Engineer: The target is an RNase A-like domain-containing protein from Pseudomonas: MATEFAVPLSTASLYSAFRVSSVRAGRISIITSEKPLQASKKLGGGHTIFKHVGKDISYLTARFASKKVHVSSTFYDLEMAEWAVSQALQRNKLKVLMYSKARFVLRYEQYSFDTQLEKAIGWGVTRQDQSKIITMSKLTVTIKYAEYNRMPYYIVTAFPAL

The starting minibinder is: NQLEQFVQRIDLIIKYLEYLKEKAKKSPYEKVYKEFMFDMANRLLSRVSDGIEYAKEELKKTKSKKEKKFYKEKIKELKILNEELKKFKKELQ

Computed backbone of the complex, before any changes:
């Protein structure tokens, strides 16, 4: 209830809140919704972004052995990840708003969206051809509703995508 | 029961999406509304599929006649919601 009135509505405010949260996390993670997860390792966006930032080829290919993913990707570094995710949120404000305003019906559901950017933000490999490095300029961002840390949602995962 | 609540939530979300469909017709942002509704319908189809699979696995495990009837009913309800979501997606095109 009260958190909806405290949430910044401008694009600049969202970007500032995101950067502050990421930097102050101190664990190279986006800790925008620690309280809603309440399980130590389920502090969502932080773990997921940590797995997709500044990784090398051996890390990315190792994921195919332990996960059922078809694409394994990484942002080049944390600064690029923060910029790309901020751009994705800014460019999709209406969709994020539609999701957030429907909290009474959507609070248990995650929302994922893709954003094509104008420059390379990372790279990855596919399960089918792990020797072919693919430069990527699209990302997927997944959010989930939360009333914590003055944010109407937290970031569950973000990664460069095909 | 958590499965009963899940079925009720999916149904409610579908009703919300129908509301958005009508709102989109009056908006200069109709394309963005349709993209959001399409994305949500796809996620709900995936969620409904998981719900059906869960209910089928529980049906195999249970020996109670009352519980078997419950899971059979929920599978039927979820299949109806699945068809509603498919129809909704076609109407967006």
């Amino acid at each position: 209830m009260a958190t909806e009135f405290a949430v910044p509505l401008s694009t600049a405010s969202l970007y500032s809140a995101f950067r502050v949260s990421s930097v102050r996390a101190g664990r190279i993670s986006i800790i925008t919704s620690e309280k809603p997860l309440q399980a130590s390792k389920k502090l969502g966006g932080g773990h997921t972004i940590f797995k997709h930032v500044g990784k090398d080829i051996s890390y990315l290919t190792a994921r195919f052995a332990s996960k059922k993913v078809h694409v394994s990707s990484t942002f080049y570094d944390l600064e690029m990840a923060e910029w790309a995710v901020s751009q994705a949120l800014q460019r999709n404000k209406l969709k994020v708003l539609m999701y957030s305003k429907a909290r009474f019906v959507l609070r248990y559901e995650q929302y994922s969206f893709d954003t094509q950017l104008e420059k390379a933000i990372g790279w990855g490999v596919t399960r089918q051809d792990q020797s072919k490095i693919i430069t990527m300029s699209k990302l997927t961002v997944t959010i989930k509703y939360a009333e914590y840390n003055r944010m109407p949602y937290y970031i569950v995962t973000a990664f460069p995508a095909l | 029961n958590q499965l009963e609540q899940f079925v009720q939530r999916i149904d409610l979300i579908i009703k919300y999406l129908e509301y958005l469909k009508e709102k989109a017709k009056k908006s200069p942002y109709e394309k963005v509304y349709k993209e959001f509704m399409f994305d949500m319908a796809n996620r709900l189809l995936s969620r409904v599929s998981d719900g059906i699979e869960y209910a089928k696995e529980e049906l195999k495990k249970t020996k109670s006649k009352k519980e078997k009837k419950f899971y059979k009913e929920k599978i039927k309800e979820l299949k109806i919601l699945n068809e509603e979501l498919k129809k909704f997606k076609k109407e967006l095109q």

Analyst: Every structure and binding effect here is computed, not measured.

Engineer: The first step swaps Tyr16→Met, Val32→Met and Phe36→Ile in the binder. On the target, Tyr16 touches Ala102 and Val105, Val32 touches Leu94 and Lys95, and Phe36 sits among Lys95, Met98, Tyr99 and Tyr111. What happens?

Analyst: Predicted affinity falls sharply, and no reliable pose emerges. Losing two aromatic rings may leave the interface underfilled, though the swaps can't be separated.

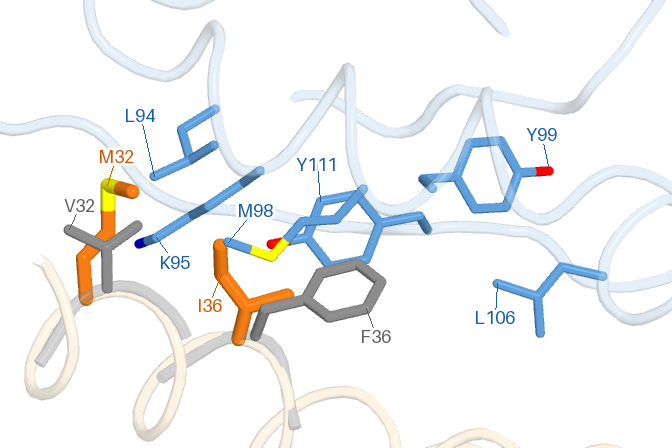
Phe36→Ile and Val32→Met on the earlier pose near target Leu94, Lys95 and Met98, with old side chains gray, new ones orange and target residues blue. Here and below, any dashes link polar atoms that lie close in one sampled model; the text counts only contacts that most of the models share.

Engineer: What about Tyr29→Ile and Arg47→Val? Tyr29, in a loop, rests on target Leu94, and Arg47 forms a salt bridge with target Glu109.

Analyst: The calculation disfavors them. Ile29 still reaches Leu94, but the bridge disappears, the pose shifts, and binder Asp39 loses its hydrogen bond to target Tyr111. The arginine may help anchor the second helix.

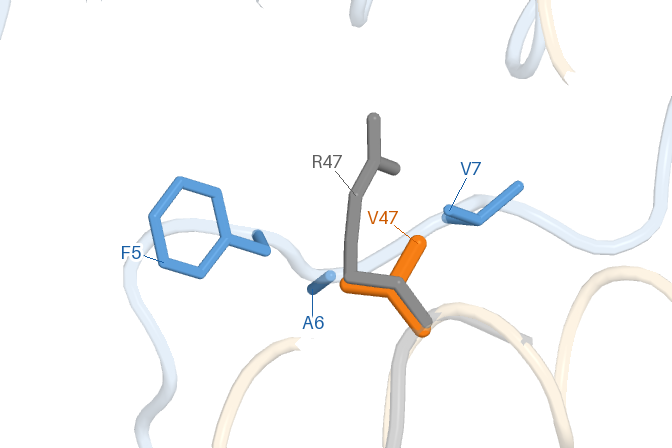
Arg47→Val on the new pose, with target Phe5, Ala6 and Val7.

Engineer: And Ile10→Gln, Glu35→Phe and Phe36→His? Ile10 grazes target Glu109, Glu35 pairs with target Lys95, and Phe36 has its hydrophobic pocket.

Analyst: The predicted effect is strongly negative, leaving the binder's placement uncertain. Histidine may be too polar for that pocket, but the other swaps could contribute.

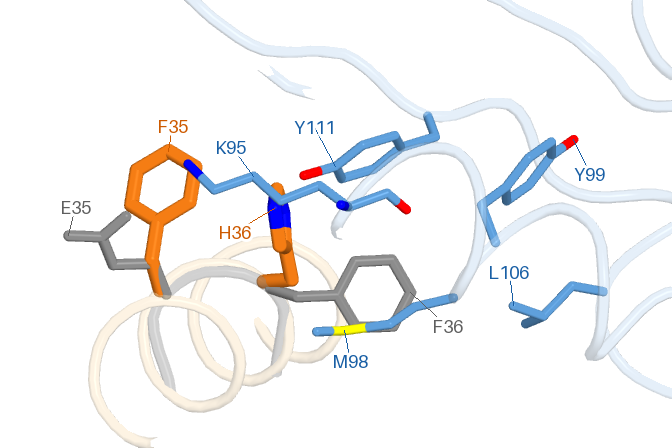
Phe36→His and Glu35→Phe on the earlier pose, near target Lys95, Met98 and Tyr99.

Engineer: Suppose those Glu109 and Lys95 contacts change through Ile10→Val and Glu35→Tyr instead?

Analyst: That is predicted to weaken binding. In a different pose, Val10 brushes target Val105, and Tyr35 lies against Lys95 without a salt bridge. A bulky ring may fit poorly there.

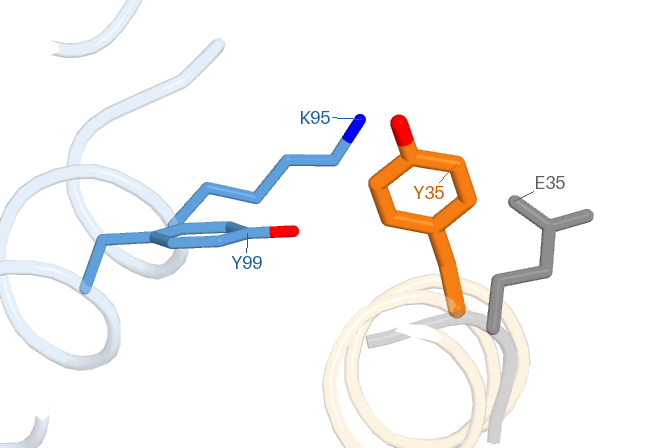
Glu35→Tyr on the new pose, beside target Lys95 and Tyr99.

Engineer: Next come Arg9→His, Ile13→Leu and Asp39→Gln. On the target, Arg9 touches Tyr108, Ile13 touches Val105, Leu106 and Glu109, and Asp39 hydrogen-bonds to Tyr111.

Analyst: Predicted affinity falls. The pose shifts, and His9 meets target Phe5 and hydrogen-bonds to Glu109, while Leu13 and Gln39 keep their partners. These contacts don't explain the loss.

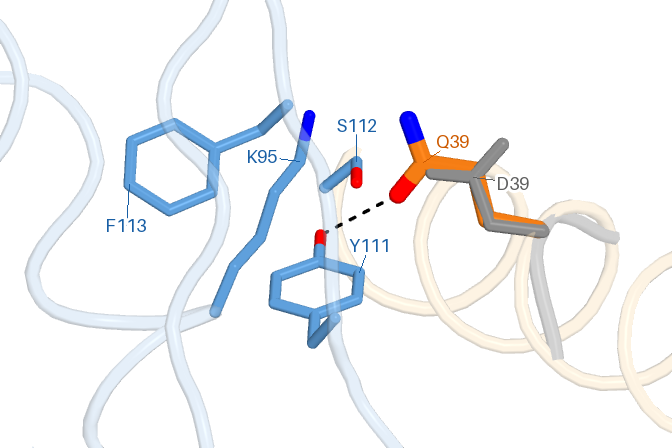
Asp39→Gln on the new pose, near target Lys95 and Tyr111.

Engineer: How about Tyr16→His with Arg47→Val, changing the ring against target Ala102 and Val105 and the bridge to Glu109?

Analyst: The pair is heavily disfavored by the calculation, which finds no dependable arrangement. Histidine probably covers that nonpolar patch poorly, and valine cannot pair with a glutamate.

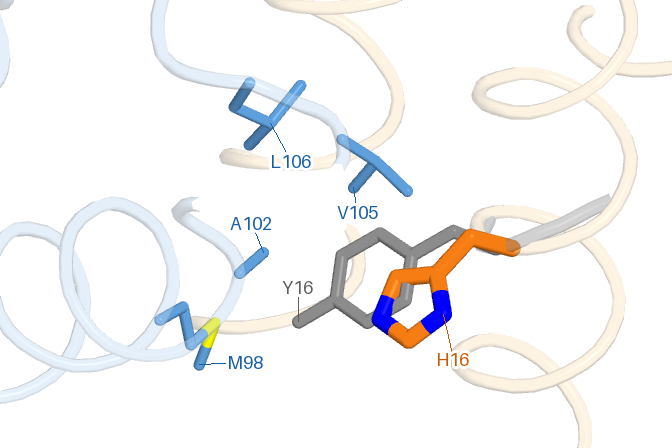
Tyr16→His on the earlier pose, near target Ala102 and Val105.

Engineer: And Arg9→Tyr, beside target Tyr108, with Phe36→Met in the pocket?

Analyst: Predicted affinity drops steeply, with no trustworthy pose. Methionine is hydrophobic but flexible, and may not replace a flat ring. Tyr9 could also be responsible.

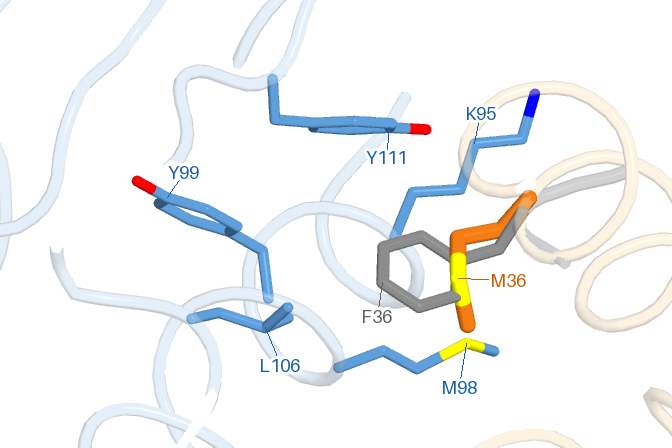
Phe36→Met on the earlier pose, among target Met98, Tyr99 and Tyr111.

Engineer: What does Phe36→Tyr do alone, in that same pocket?

Analyst: It is predicted to weaken binding greatly, and the binder has no clear placement. One added hydroxyl is enough, which suggests a snug site with little room for a polar group.

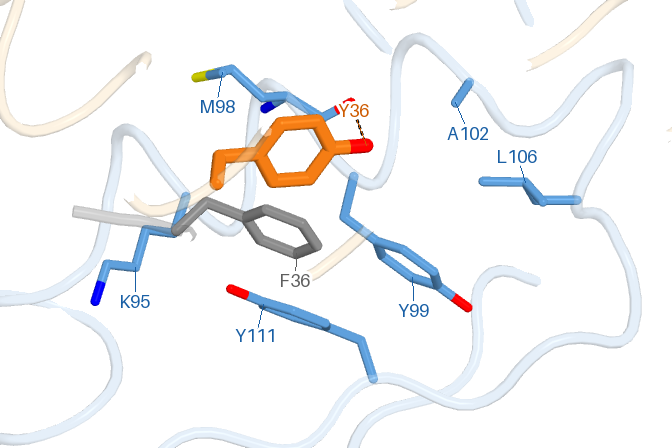
Phe36→Tyr among target Lys95, Met98, Tyr99 and Tyr111.

Engineer: Now Gln5→Glu, Ile13→Lys and Phe36→Arg? Gln5 makes no lasting contact, Ile13 leans on target Val105, Leu106 and Glu109, and Phe36 fills the pocket.

Analyst: The predicted effect is large and negative, and the pose is unresolved. Burying charges at two largely hydrophobic sites is probably costly. The starting design remains the running best.

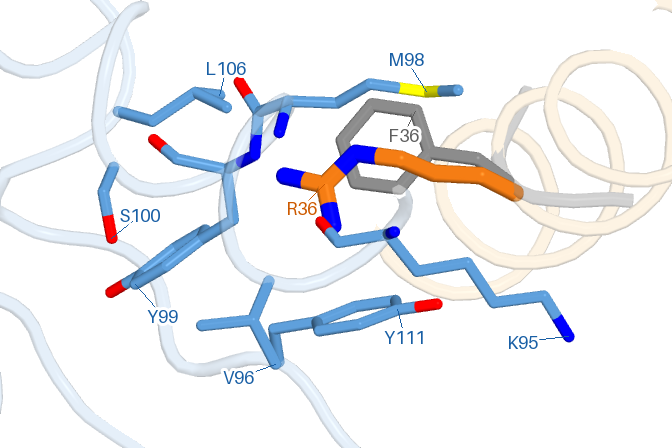
Phe36→Arg on the earlier pose, among target Lys95, Met98, Tyr99 and Tyr111.

Engineer: What about Glu35→Gly, at the salt bridge with target Lys95?

Analyst: Predicted affinity rises, making this the running best. Gly35 only skims Lys95, while binder Val32 gains contact with target Met98. The bridge appears dispensable, and removing the side chain may let the helix settle closer.

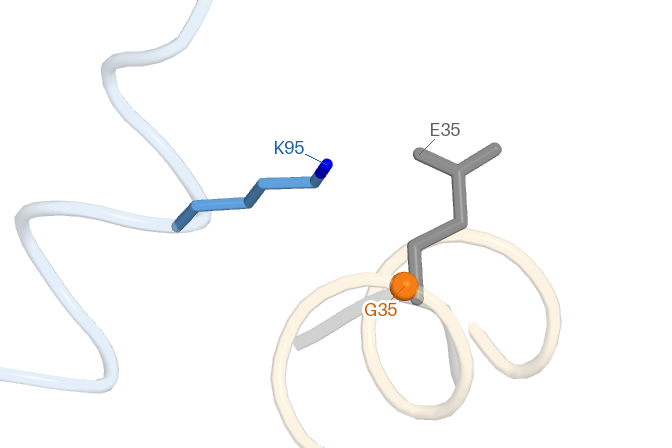
Glu35→Gly beside target Lys95.

Engineer: On that design, take Leu12→Tyr, Met40→Ile and Arg43→Tyr. On the target, Leu12 touches Val105, Met40 touches Leu106 and Tyr111, and Arg43 hydrogen-bonds to Gln110.

Analyst: The calculation favors this step, and all three carry forward. The pose shifts, Tyr12 and Ile40 keep the same partners, and Tyr43 lies against target Glu109 and hydrogen-bonds to it. Stiffer side chains may fit better, but no single swap can take the credit.

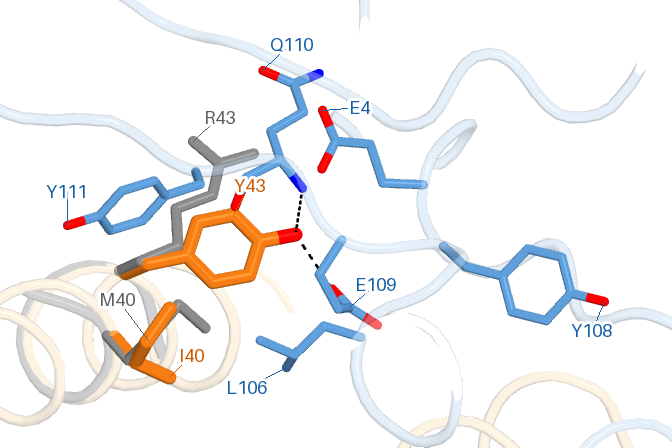
Arg43→Tyr and Met40→Ile on the new pose, near target Leu106, Glu109, Gln110 and Tyr111.

Engineer: And Tyr12→Leu, Gly35→Glu and Lys60→Ser? Tyr12 touches target Val105, Gly35 grazes Lys95, and Lys60 has no regular target partner.

Analyst: Predicted affinity is about level, so the running best stands. Leu12 touches Val105, Glu35 regains its bridge, and Ser60 stays free. Neither Tyr12 nor Gly35 looks essential here, although opposing effects could cancel.

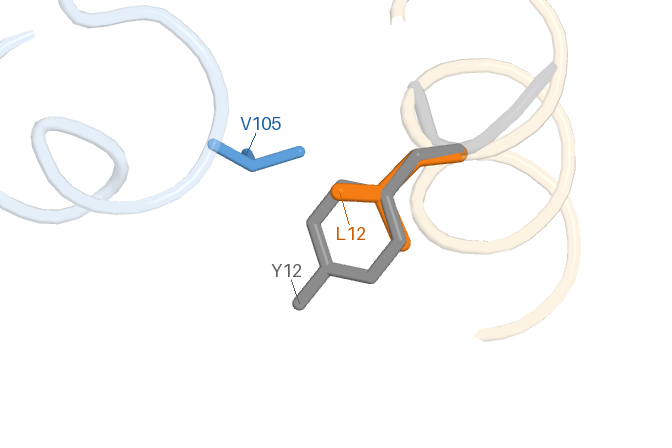
Tyr12→Leu on the new pose, beside target Val105.

Engineer: What of Ile40→Phe, Asp50→Ser and Tyr54→Asn? Only Ile40 consistently contacts the target, at Leu106 and Tyr111.

Analyst: They are predicted to weaken binding severely, and no convincing pose remains. Phenylalanine may overfill a site that accepts methionine and isoleucine, or the other swaps may disturb the binder's fold.

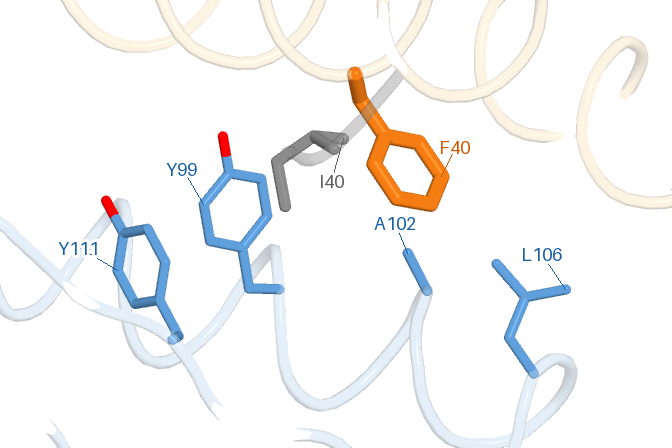
Ile40→Phe near target Leu106 and Tyr111.

Engineer: How does Ile13→Val fare, against target Val105, Leu106 and Glu109?

Analyst: The predicted effect is negative. Val13 keeps the two hydrophobic partners but no longer reaches Glu109. The pose shifts, and binder Arg9 loses a salt bridge to that glutamate, so isoleucine's extra carbon probably helps seat the first helix.

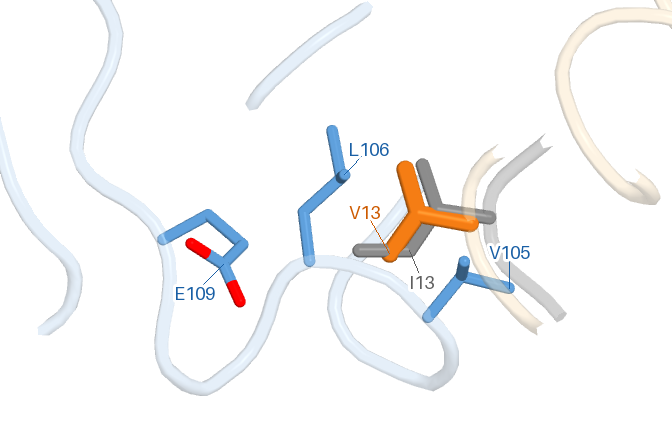
Ile13→Val beside target Val105, Leu106 and Glu109.

Engineer: And Gln5→Ile, where the glutamine has no stable hold on the target?

Analyst: The calculation is essentially indifferent, and Gln5 stays. Ile5 finds no partner either. A shifted pose pairs binder Glu53 with target Lys68, without evident benefit.

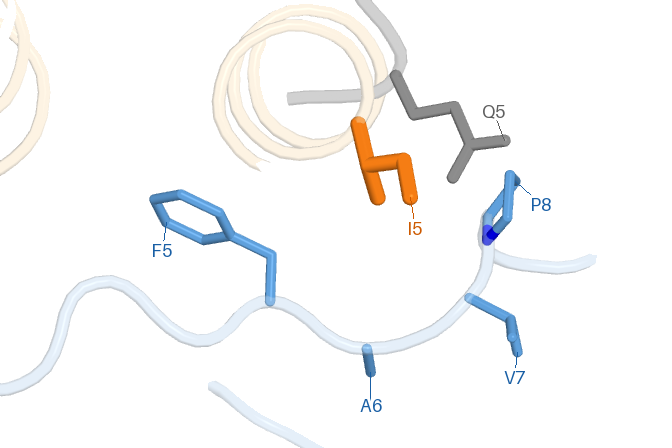
Gln5→Ile with target Phe5, Ala6, Val7 and Pro8.

Engineer: What about Tyr16→Trp and Tyr29→Ile? Tyr16 touches target Ala102 and Val105, and Tyr29 touches Leu94.

Analyst: They are predicted to strengthen binding, and both are kept. In a shifted pose, Trp16 retains its partners, adds target Phe5, Val7 and Leu106, and hydrogen-bonds to the Phe5 backbone. Ile29 only brushes target Thr11, Leu14 and Met98. The larger ring is the likelier cause, though it isn't isolated.

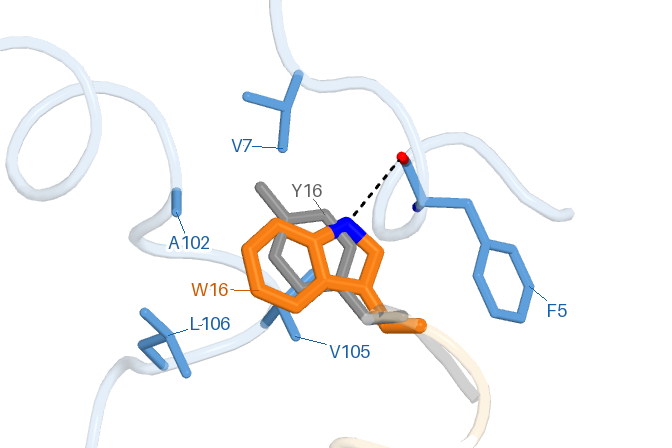
Tyr16→Trp on the new pose, among target Phe5, Val7, Ala102, Val105 and Leu106.

Engineer: Which design is best overall?

Analyst: This one, carrying Tyr12, Trp16, Ile29, Gly35, Ile40 and Tyr43. Its predicted affinity is far above the start's, and its interface is modelled with confidence: NQLEQFVQRIDYIIKWLEYLKEKAKKSPIEKVYKGFMFDIANYLLSRVSDGIEYAKEELKKTKSKKEKKFYKEKIKELKILNEELKKFKKELQ

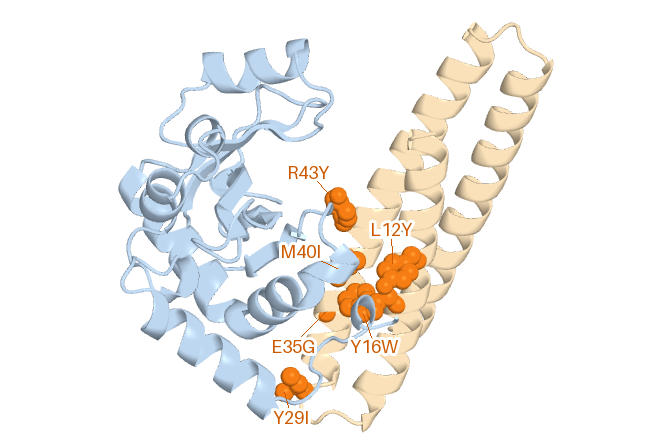
The final complex, with the target pale blue, the binder pale orange and changed side chains as orange spheres.

Engineer: So what does this target want from a binder?

Analyst: The predictions favor a closely fitted hydrophobic core. Binder position 36 wants phenylalanine against target Lys95, Met98, Tyr99 and Tyr111. Every variant replacing it fares far worse, though only tyrosine is tried alone. Position 16 suits a large aromatic spanning target Phe5, Val7, Ala102, Val105 and Leu106, and isoleucine suits positions 13 and 40, beside Leu106.

Around that core, the favored design has Asp39 bonding to target Lys95 and Tyr111, and Tyr43 and Arg47 engaging Glu109. Position 35 needs no salt bridge. The predictions argue against shortening Ile13 and, less firmly because those swaps come in groups, against charges in the core, rings at 35 or 40, and removing Arg47.